# Mutating a minibinder against a HicB family antitoxin

The target is the type II toxin-antitoxin system HicB family antitoxin from Rhizobium leguminosarum.

Target sequence: MTTYAYAATFEPTSTEGGFIVTFEDVPEAITEGRDMAEAYEMAMDALGVALRAYLQIGKPRPAPVAKGVMISPAPDVVAKIAVIETFQQAGITHHDLADRLGKNENAIRKLLDPDVRTKLPLLLRGLGAMGMRLEIQLRSAEVG

Starting binder: MSKERLVRFFISEIERLAAEGGISYEFVRLLKRFARQVLDSSDEDFYFSLEVGARQFARLARR

The predicted pose of the binder on its target:
Amino acid sequence: MTTYAYAATFEPTSTEGGFIVTFEDVPEAITEGRDMAEAYEMAMDALGVALRAYLQIGKPRPAPVAKGVMISPAPDVVAKIAVIETFQQAGITHHDLADRLGKNENAIRKLLDPDVRTKLPLLLRGLGAMGMRLEIQLRSAEVG
Amino acid sequence: MSKERLVRFFISEIERLAAEGGISYEFVRLLKRFARQVLDSSDEDFYFSLEVGARQFARLARR
């Protein structure tokens, strides 16, 4: 099972209810929120920014070894990362993937660009074309 | 521009937003510590981490 969830640390700020959020395994994922809900959303966002940056320079993302409050990027960002990582391991060409999806190579170039937004249906079709499926799990919003 | 000057510029932008009330002082201290640690990195890691830090800051500034 491949995971995109990383342990977050929430530290209170002097603003009542505010938190700084850091990720032990992803030093570049740093942010804050003015309350728990915003801190959670900002943490998902910051993690997505950092993980996409690793893809942008061809560097493997950090291993998620720390324990804590587990946070993943937003579902569409997870799917994008998963598509790009799956493609990197698949050993197929842009042309091959384009053929499987009924798209041109420009569309595949965009699909494989970490900084281009792609809607979830196409991302899921891309994963399926490479033999992969995403499973989504609902968890309680507990924060320790 | 030297790595130290790039970091100083980044910190000055962070402090400007903090003065406007856009981010907490605790976050300013965190970003300053991050920036100093990045200065001790290899050139490749420095530019990578600073670029990502700048992206994090920009997203906070427009939240």

All structures and binding outcomes here are computed predictions, not measurements.

## Mutant 1: L30I+V52H

The starting binder is the first template. Its Leu30, in helix 2, touches target Thr22 and Ile30; its Val52, in helix 3, touches target Glu28 and Ala50. By the model, the mutant is far less likely to bind. No reliable complex emerges, so crowding by the larger, polar histidine is only a guess.

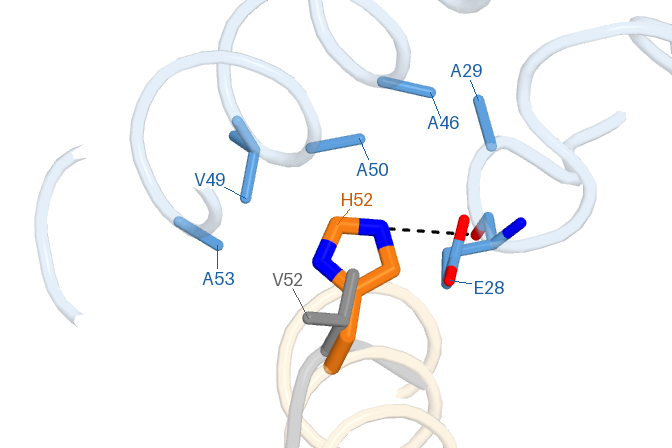
V52H near target Glu28, Ala46 and Ala50, with the old side chain gray, the new orange and target residues blue. These views use one predicted model apiece and draw its polar contacts as dashes; some don't hold up in repeat predictions, and the text doesn't count them.

## Mutant 2: I23H+E26D+R63W

Binder Ile23, in a loop, grazes target Glu32. Binder Glu26, in helix 2, hydrogen-bonds to target Ser14, and the binder's terminal Arg63 forms salt bridges with target Glu32 and Glu38. Predicted binding is greatly impaired. His23 gains a hydrogen bond and Asp26 retains those to the serine, but Trp63 cannot form salt bridges, a plausible cost beside two acidic residues.

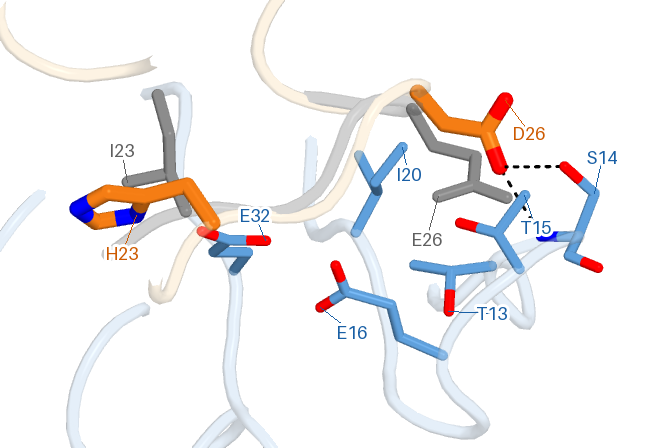
E26D+I23H near target Ser14, Ile20 and Glu32.

## Mutant 3: F34W+R59Y+L60A

Binder Phe34, in helix 2, lies against target Glu28 and Ile30. In helix 3, Arg59 pairs with target Asp45, and Leu60 meets target Glu32 and Met42. The model finds binding much less likely. It cannot place the binder reliably, leaving the cause unresolved.

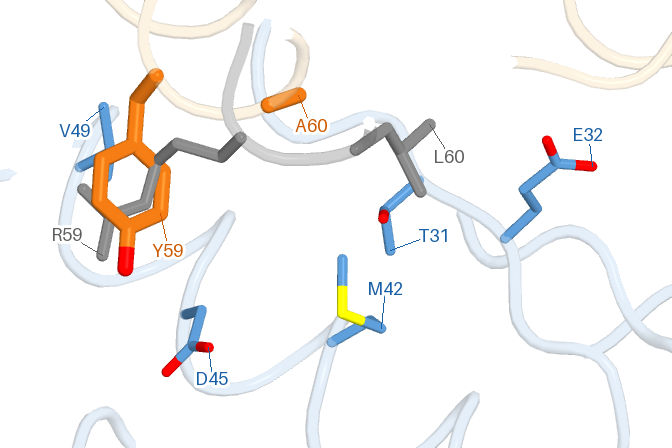
R59Y+L60A near target Glu32, Met42 and Asp45.

## Mutant 4: E26D+L60F

Binder Glu26 contacts target Thr13, Ser14 and Ile20, while Leu60 rests on target Glu32 and Met42. The pair is predicted to impair binding severely. Asp26 keeps its hydrogen bonds and Phe60 adds target Thr31, but binder Leu30 and Leu31 lose contacts. The bulky ring may shift how the helices sit.

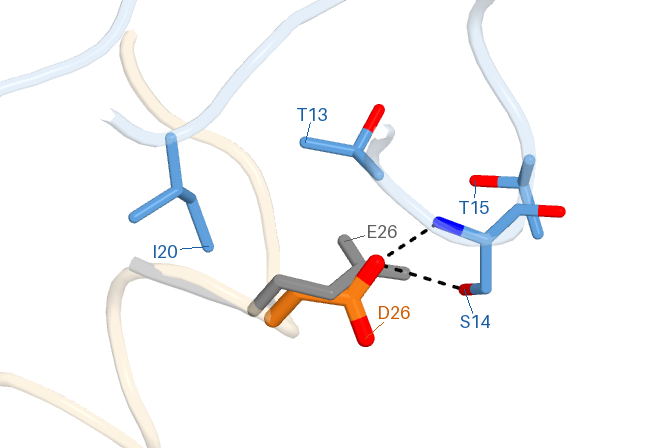
E26D near target Thr13, Ser14 and Ile20.

## Mutant 5: I23V+L60M

Binder Ile23 scarcely reaches target Glu32, whereas Leu60 lies against both that glutamate and target Met42. Predicted binding is essentially unchanged, and the template stays. Val23 and Met60 reproduce the old contacts, probably because both remain hydrophobic and change little in size.

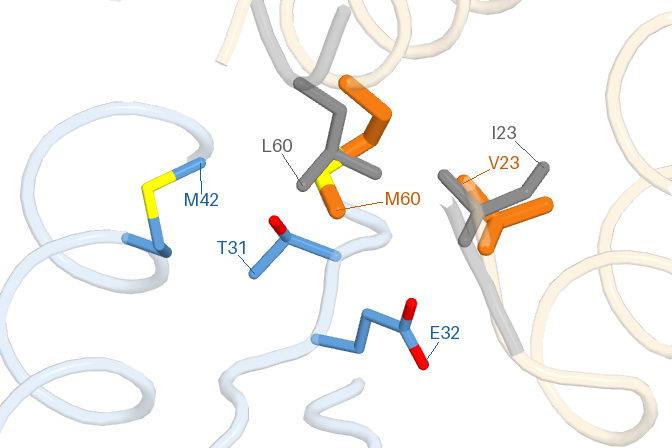
L60M+I23V near target Thr31, Glu32 and Met42.

## Mutant 6: I23P+F27P

Binder Ile23 is peripheral, but Phe27, in helix 2, covers target Ile30, Thr31 and Glu32. Binding becomes far less likely, by the model. Neither proline makes substantial contact, and binder Ser24 loses its hydrogen bonds to target Glu32. Proline restricts the backbone and lacks an amide hydrogen, so it may distort this segment.

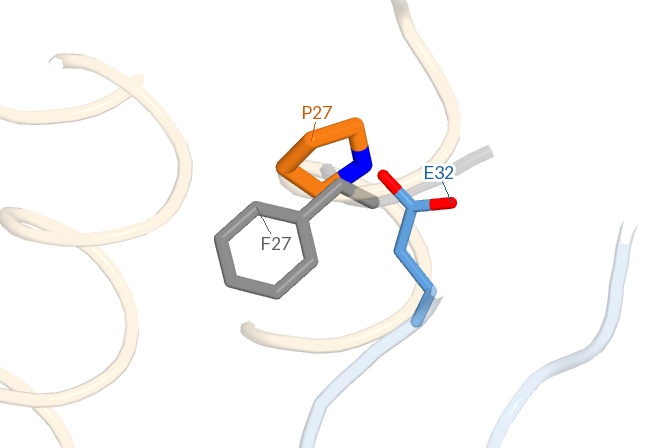
F27P near target Glu32, with the old binder laid onto the new pose.

## Mutant 7: I23L+L30F+R63F

Binder Ile23 brushes target Glu32, Leu30 meets target Thr22 and Ile30, and Arg63 bridges target Glu32 and Glu38. The mutations are predicted to impair binding greatly. Leu23 stays marginal and Phe30 adds target Ile20, but Phe63 has no lasting partner. Extra hydrophobic contact apparently fails to replace the charge pairing.

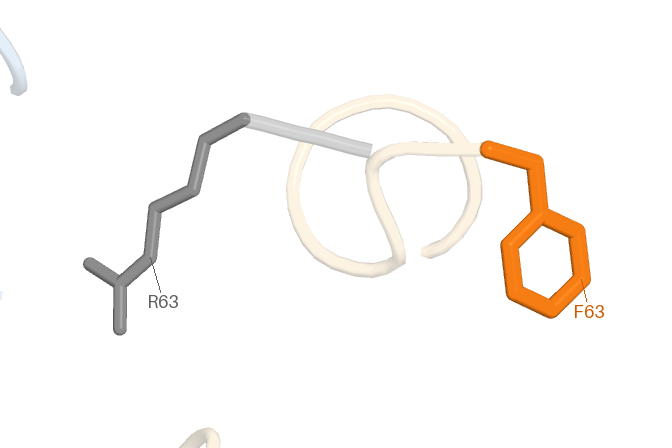
R63F, with the old binder laid onto the new pose and no target residue close enough to draw.

## Mutant 8: L30E+Q56M+L60F

Binder Gln56, in helix 3, hydrogen-bonds to the backbone of target Glu28 and Ala46. Leu30 touches target Thr22 and Ile30, and Leu60 target Glu32 and Met42. The model makes this mutant much less likely to bind. Phe60 keeps the old partners, Met56 loses the hydrogen bonds, and Glu30 approaches target Glu11, where repulsion may contribute.

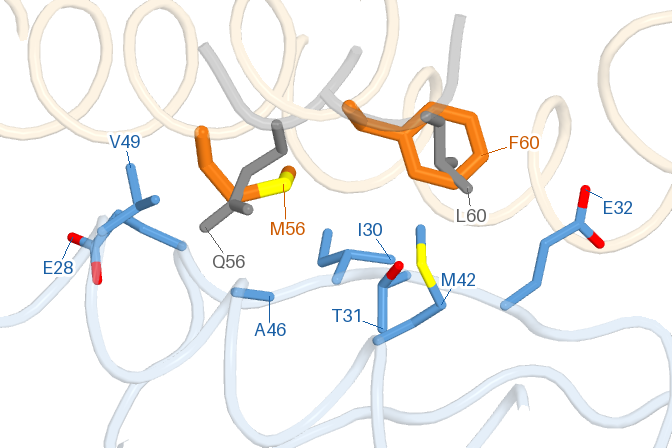
Q56M+L60F near target Glu32, Met42, Ala46 and Val49.

## Mutant 9: S24Y+E26L+F48Y

Binder loop residue Ser24 hydrogen-bonds to target Glu32, as Glu26 does to target Ser14. Phe48, in helix 3, sits against target Glu28, Ala53, Tyr54 and Ile57. Predicted binding suffers heavily. Without a dependable structure, disruption of those hydrogen bonds is only a possible explanation.

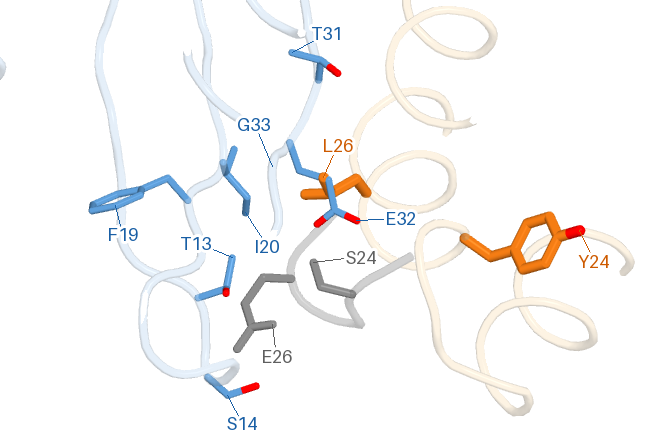
E26L+S24Y laid onto the template's pose, near target Ser14, Ile20 and Glu32.

## Mutant 10: I23N+R63L

Binder Ile23 skims target Glu32, and Arg63 pairs with target Glu32 and Glu38. By the model, the mutant is far less likely to bind. Neither new residue holds a contact, and binder Ser24 loses its hydrogen bonds. Since Ile23 touches so little, removing the arginine is the likelier cause.

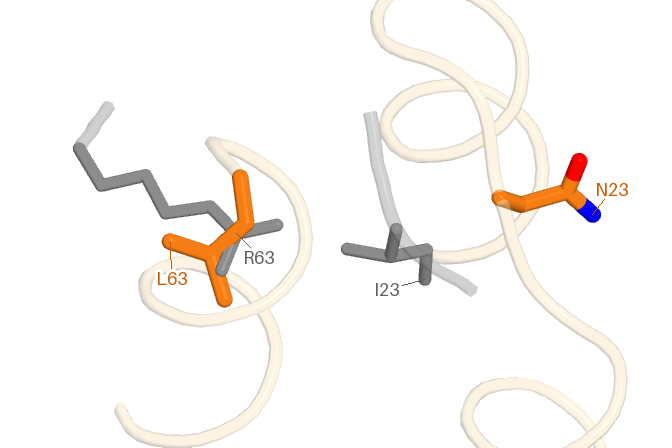
R63L+I23N, with the old binder laid onto the new pose and no target residue within drawing range.

## Mutant 11: S49K+Q56M+L60F

Along binder helix 3, Ser49 hydrogen-bonds to target Glu28, Gln56 bonds to the target backbone, and Leu60 touches target Glu32 and Met42. A large impairment of binding is predicted. Lys49 and Met56 keep contact but lose the hydrogen bonds, while Phe60 adds target Thr31. Either the lost bonds or the ring, shared with mutants 4 and 8, could be responsible.

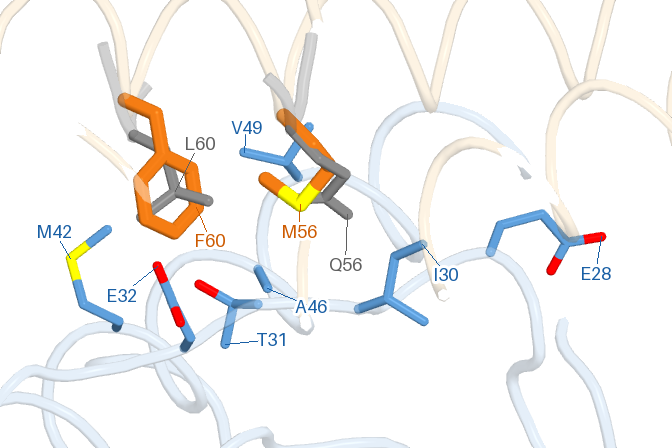
Q56M+L60F near target Thr31, Glu32, Met42 and Ala46.

## Mutant 12: L30N+V52A

Binder Leu30 contacts target Thr22 and Ile30, and Val52 contacts target Glu28 and Ala50. The model rates binding much less likely. Asn30 only brushes the surface, and Ala52 no longer reaches target Ala50. Reduced hydrophobic contact from both helices is a reasonable explanation.

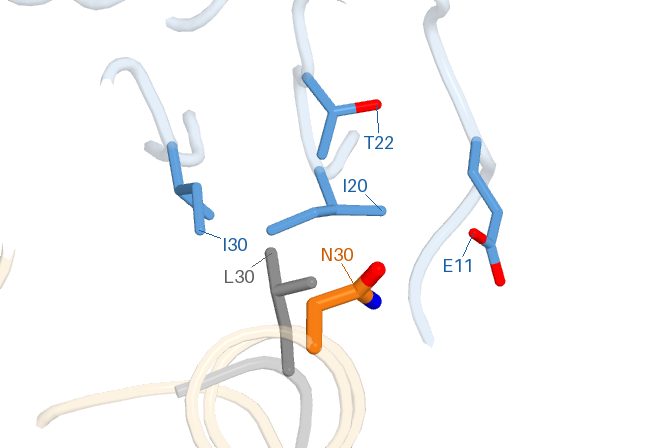
L30N near target Glu11, Ile20, Thr22 and Ile30.

## Mutant 13: E26D+Q56I

Binder Glu26 hydrogen-bonds to target Ser14; Gln56 bonds to the target backbone and touches target Ala46 and Val49. The pair is predicted to improve binding and becomes the template.

Asp26 preserves its hydrogen bonds. Ile56 gives up the backbone bonds but nestles among target Ala29, Ala46 and Val49, a nonpolar patch that may suit a branched hydrophobic side chain. Neither mutation is tested alone, and the earlier losses with Asp26 or Met56 may reflect the accompanying mutations.

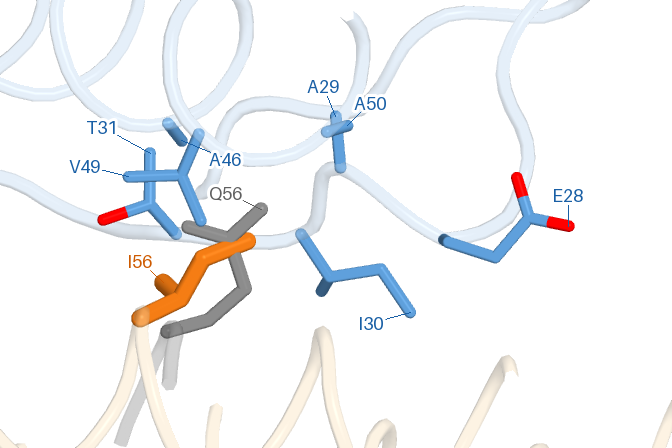
Q56I near target Ala29, Ala46 and Val49.

## Mutant 14: V52N+R59Y+L60Q

In the new template, Val52 touches target Glu28 and Ala50, Arg59 pairs with target Asp45, and Leu60 meets target Glu32 and Met42. Modelled binding is severely impaired. No trustworthy arrangement results, though losing a positive charge and making two hydrophobic positions polar could both matter.

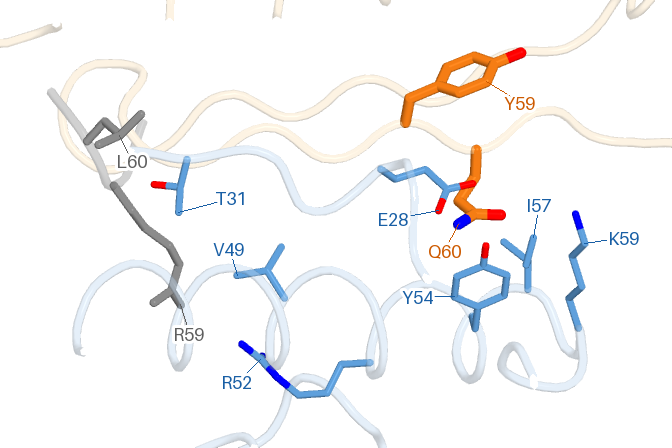
R59Y+L60Q laid onto the template's pose, with target Thr31, Val49 and Arg52 among the residues drawn.

## Mutant 15: L30Q+L31I+R63E

Binder Leu30 and Leu31 both lean on target Ile30, while Arg63 bridges target Glu32 and Glu38. This mutant is less likely to bind, by the model. Ile31 keeps its contact, and Gln30 shifts to target Ile20 and Thr22. Glu63 loses the salt bridges and probably repels nearby target Glu38.

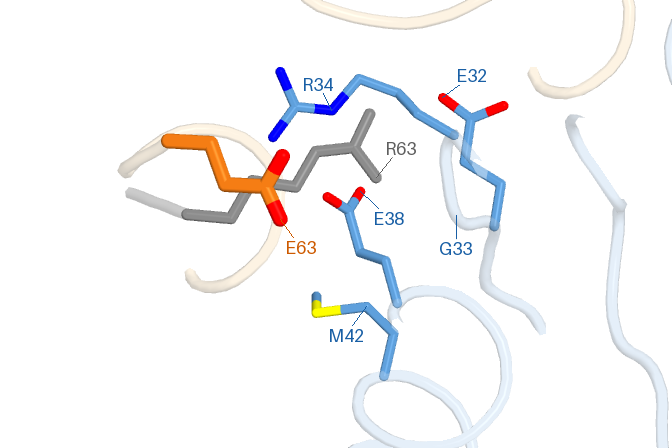
R63E near target Glu32, Arg34 and Glu38.

## Mutant 16: F27V+R55E+I56A

Binder Phe27 covers target Ile30 through Glu32. In helix 3, Arg55 pairs with target Asp115, and Ile56 touches target Ala29, Ala46 and Val49. The combination is predicted to impair binding. Val27 reaches target Ile20 and Glu55 finds a salt bridge with target Arg52, but Ala56 makes only glancing contact. Leaving that nonpolar patch underfilled may outweigh the gains.

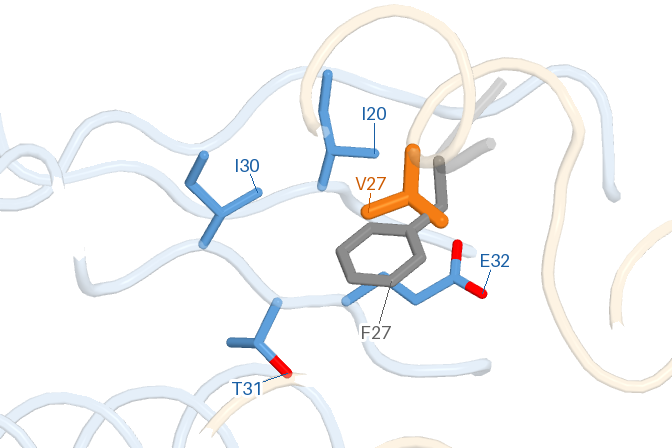
F27V near target Ile20, Ile30, Thr31 and Glu32.

## Mutant 17: F27L+G53T+L60T

Binder Phe27 lies across target Ile30 through Glu32, Gly53 in helix 3 has no stable partner, and Leu60 touches target Glu32 and Met42. The model finds this mutant more likely to bind, and all three mutations are kept.

Leu27 exchanges target Ile30 for target Ile20, Thr53 grazes target Glu28, and Thr60 hydrogen-bonds to target Thr31. A better fit along this target strand may explain the gain, although the individual contributions cannot be separated.

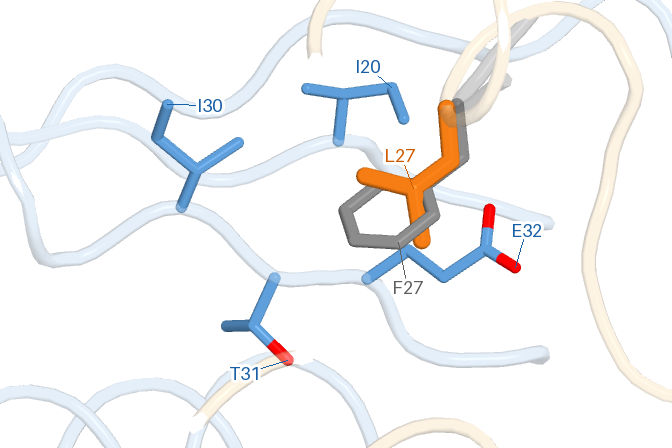
F27L near target Ile20, Ile30, Thr31 and Glu32.

## What the target wants from a binder

The best design is mutant 17, which carries E26D+F27L+G53T+Q56I+L60T. It is predicted to be far more likely to bind than the starting binder, with a confidently modelled interface.

Final binder: MSKERLVRFFISEIERLAAEGGISYDLVRLLKRFARQVLDSSDEDFYFSLEVTARIFARTARR

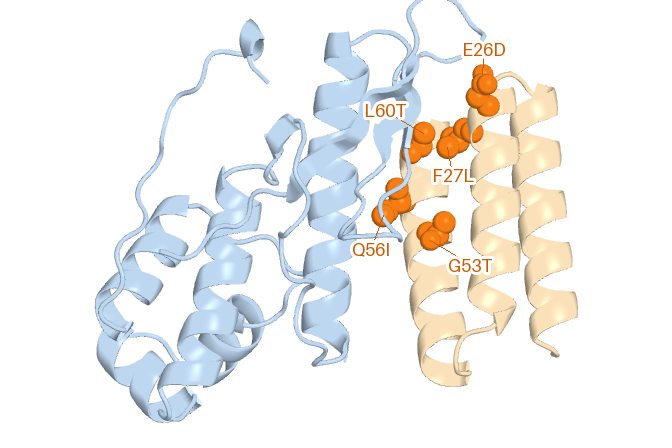
The final complex, with the target pale blue, the binder pale orange and mutated side chains as orange spheres.

The predictions favor hydrophobic side chains on two binder helices. In helix 2, Leu27, Leu30, Leu31 and Phe34 cover the surface around target Ile20 and Ile30. In helix 3, aromatic Phe48 and branched Val52 and Ile56 follow the target helix from Ala46 to Ile57.

They also favor short hydrogen-bonding side chains: binder Ser24 for target Glu32, Asp26 for target Ser14, Ser49 for target Glu28, and Thr60 for target Thr31. Complementary charges complete the interface, with binder Asp45 facing target Lys59, Arg59 facing target Asp45, and Arg63 facing target Glu32 and Glu38.

Because the mutations come in groups, the warnings are inferences. In the binder, the predictions disfavor replacing Leu30, Val52, Arg59 or Arg63, introducing prolines at 23 and 27, shrinking position 56 to alanine, and placing phenylalanine at 60.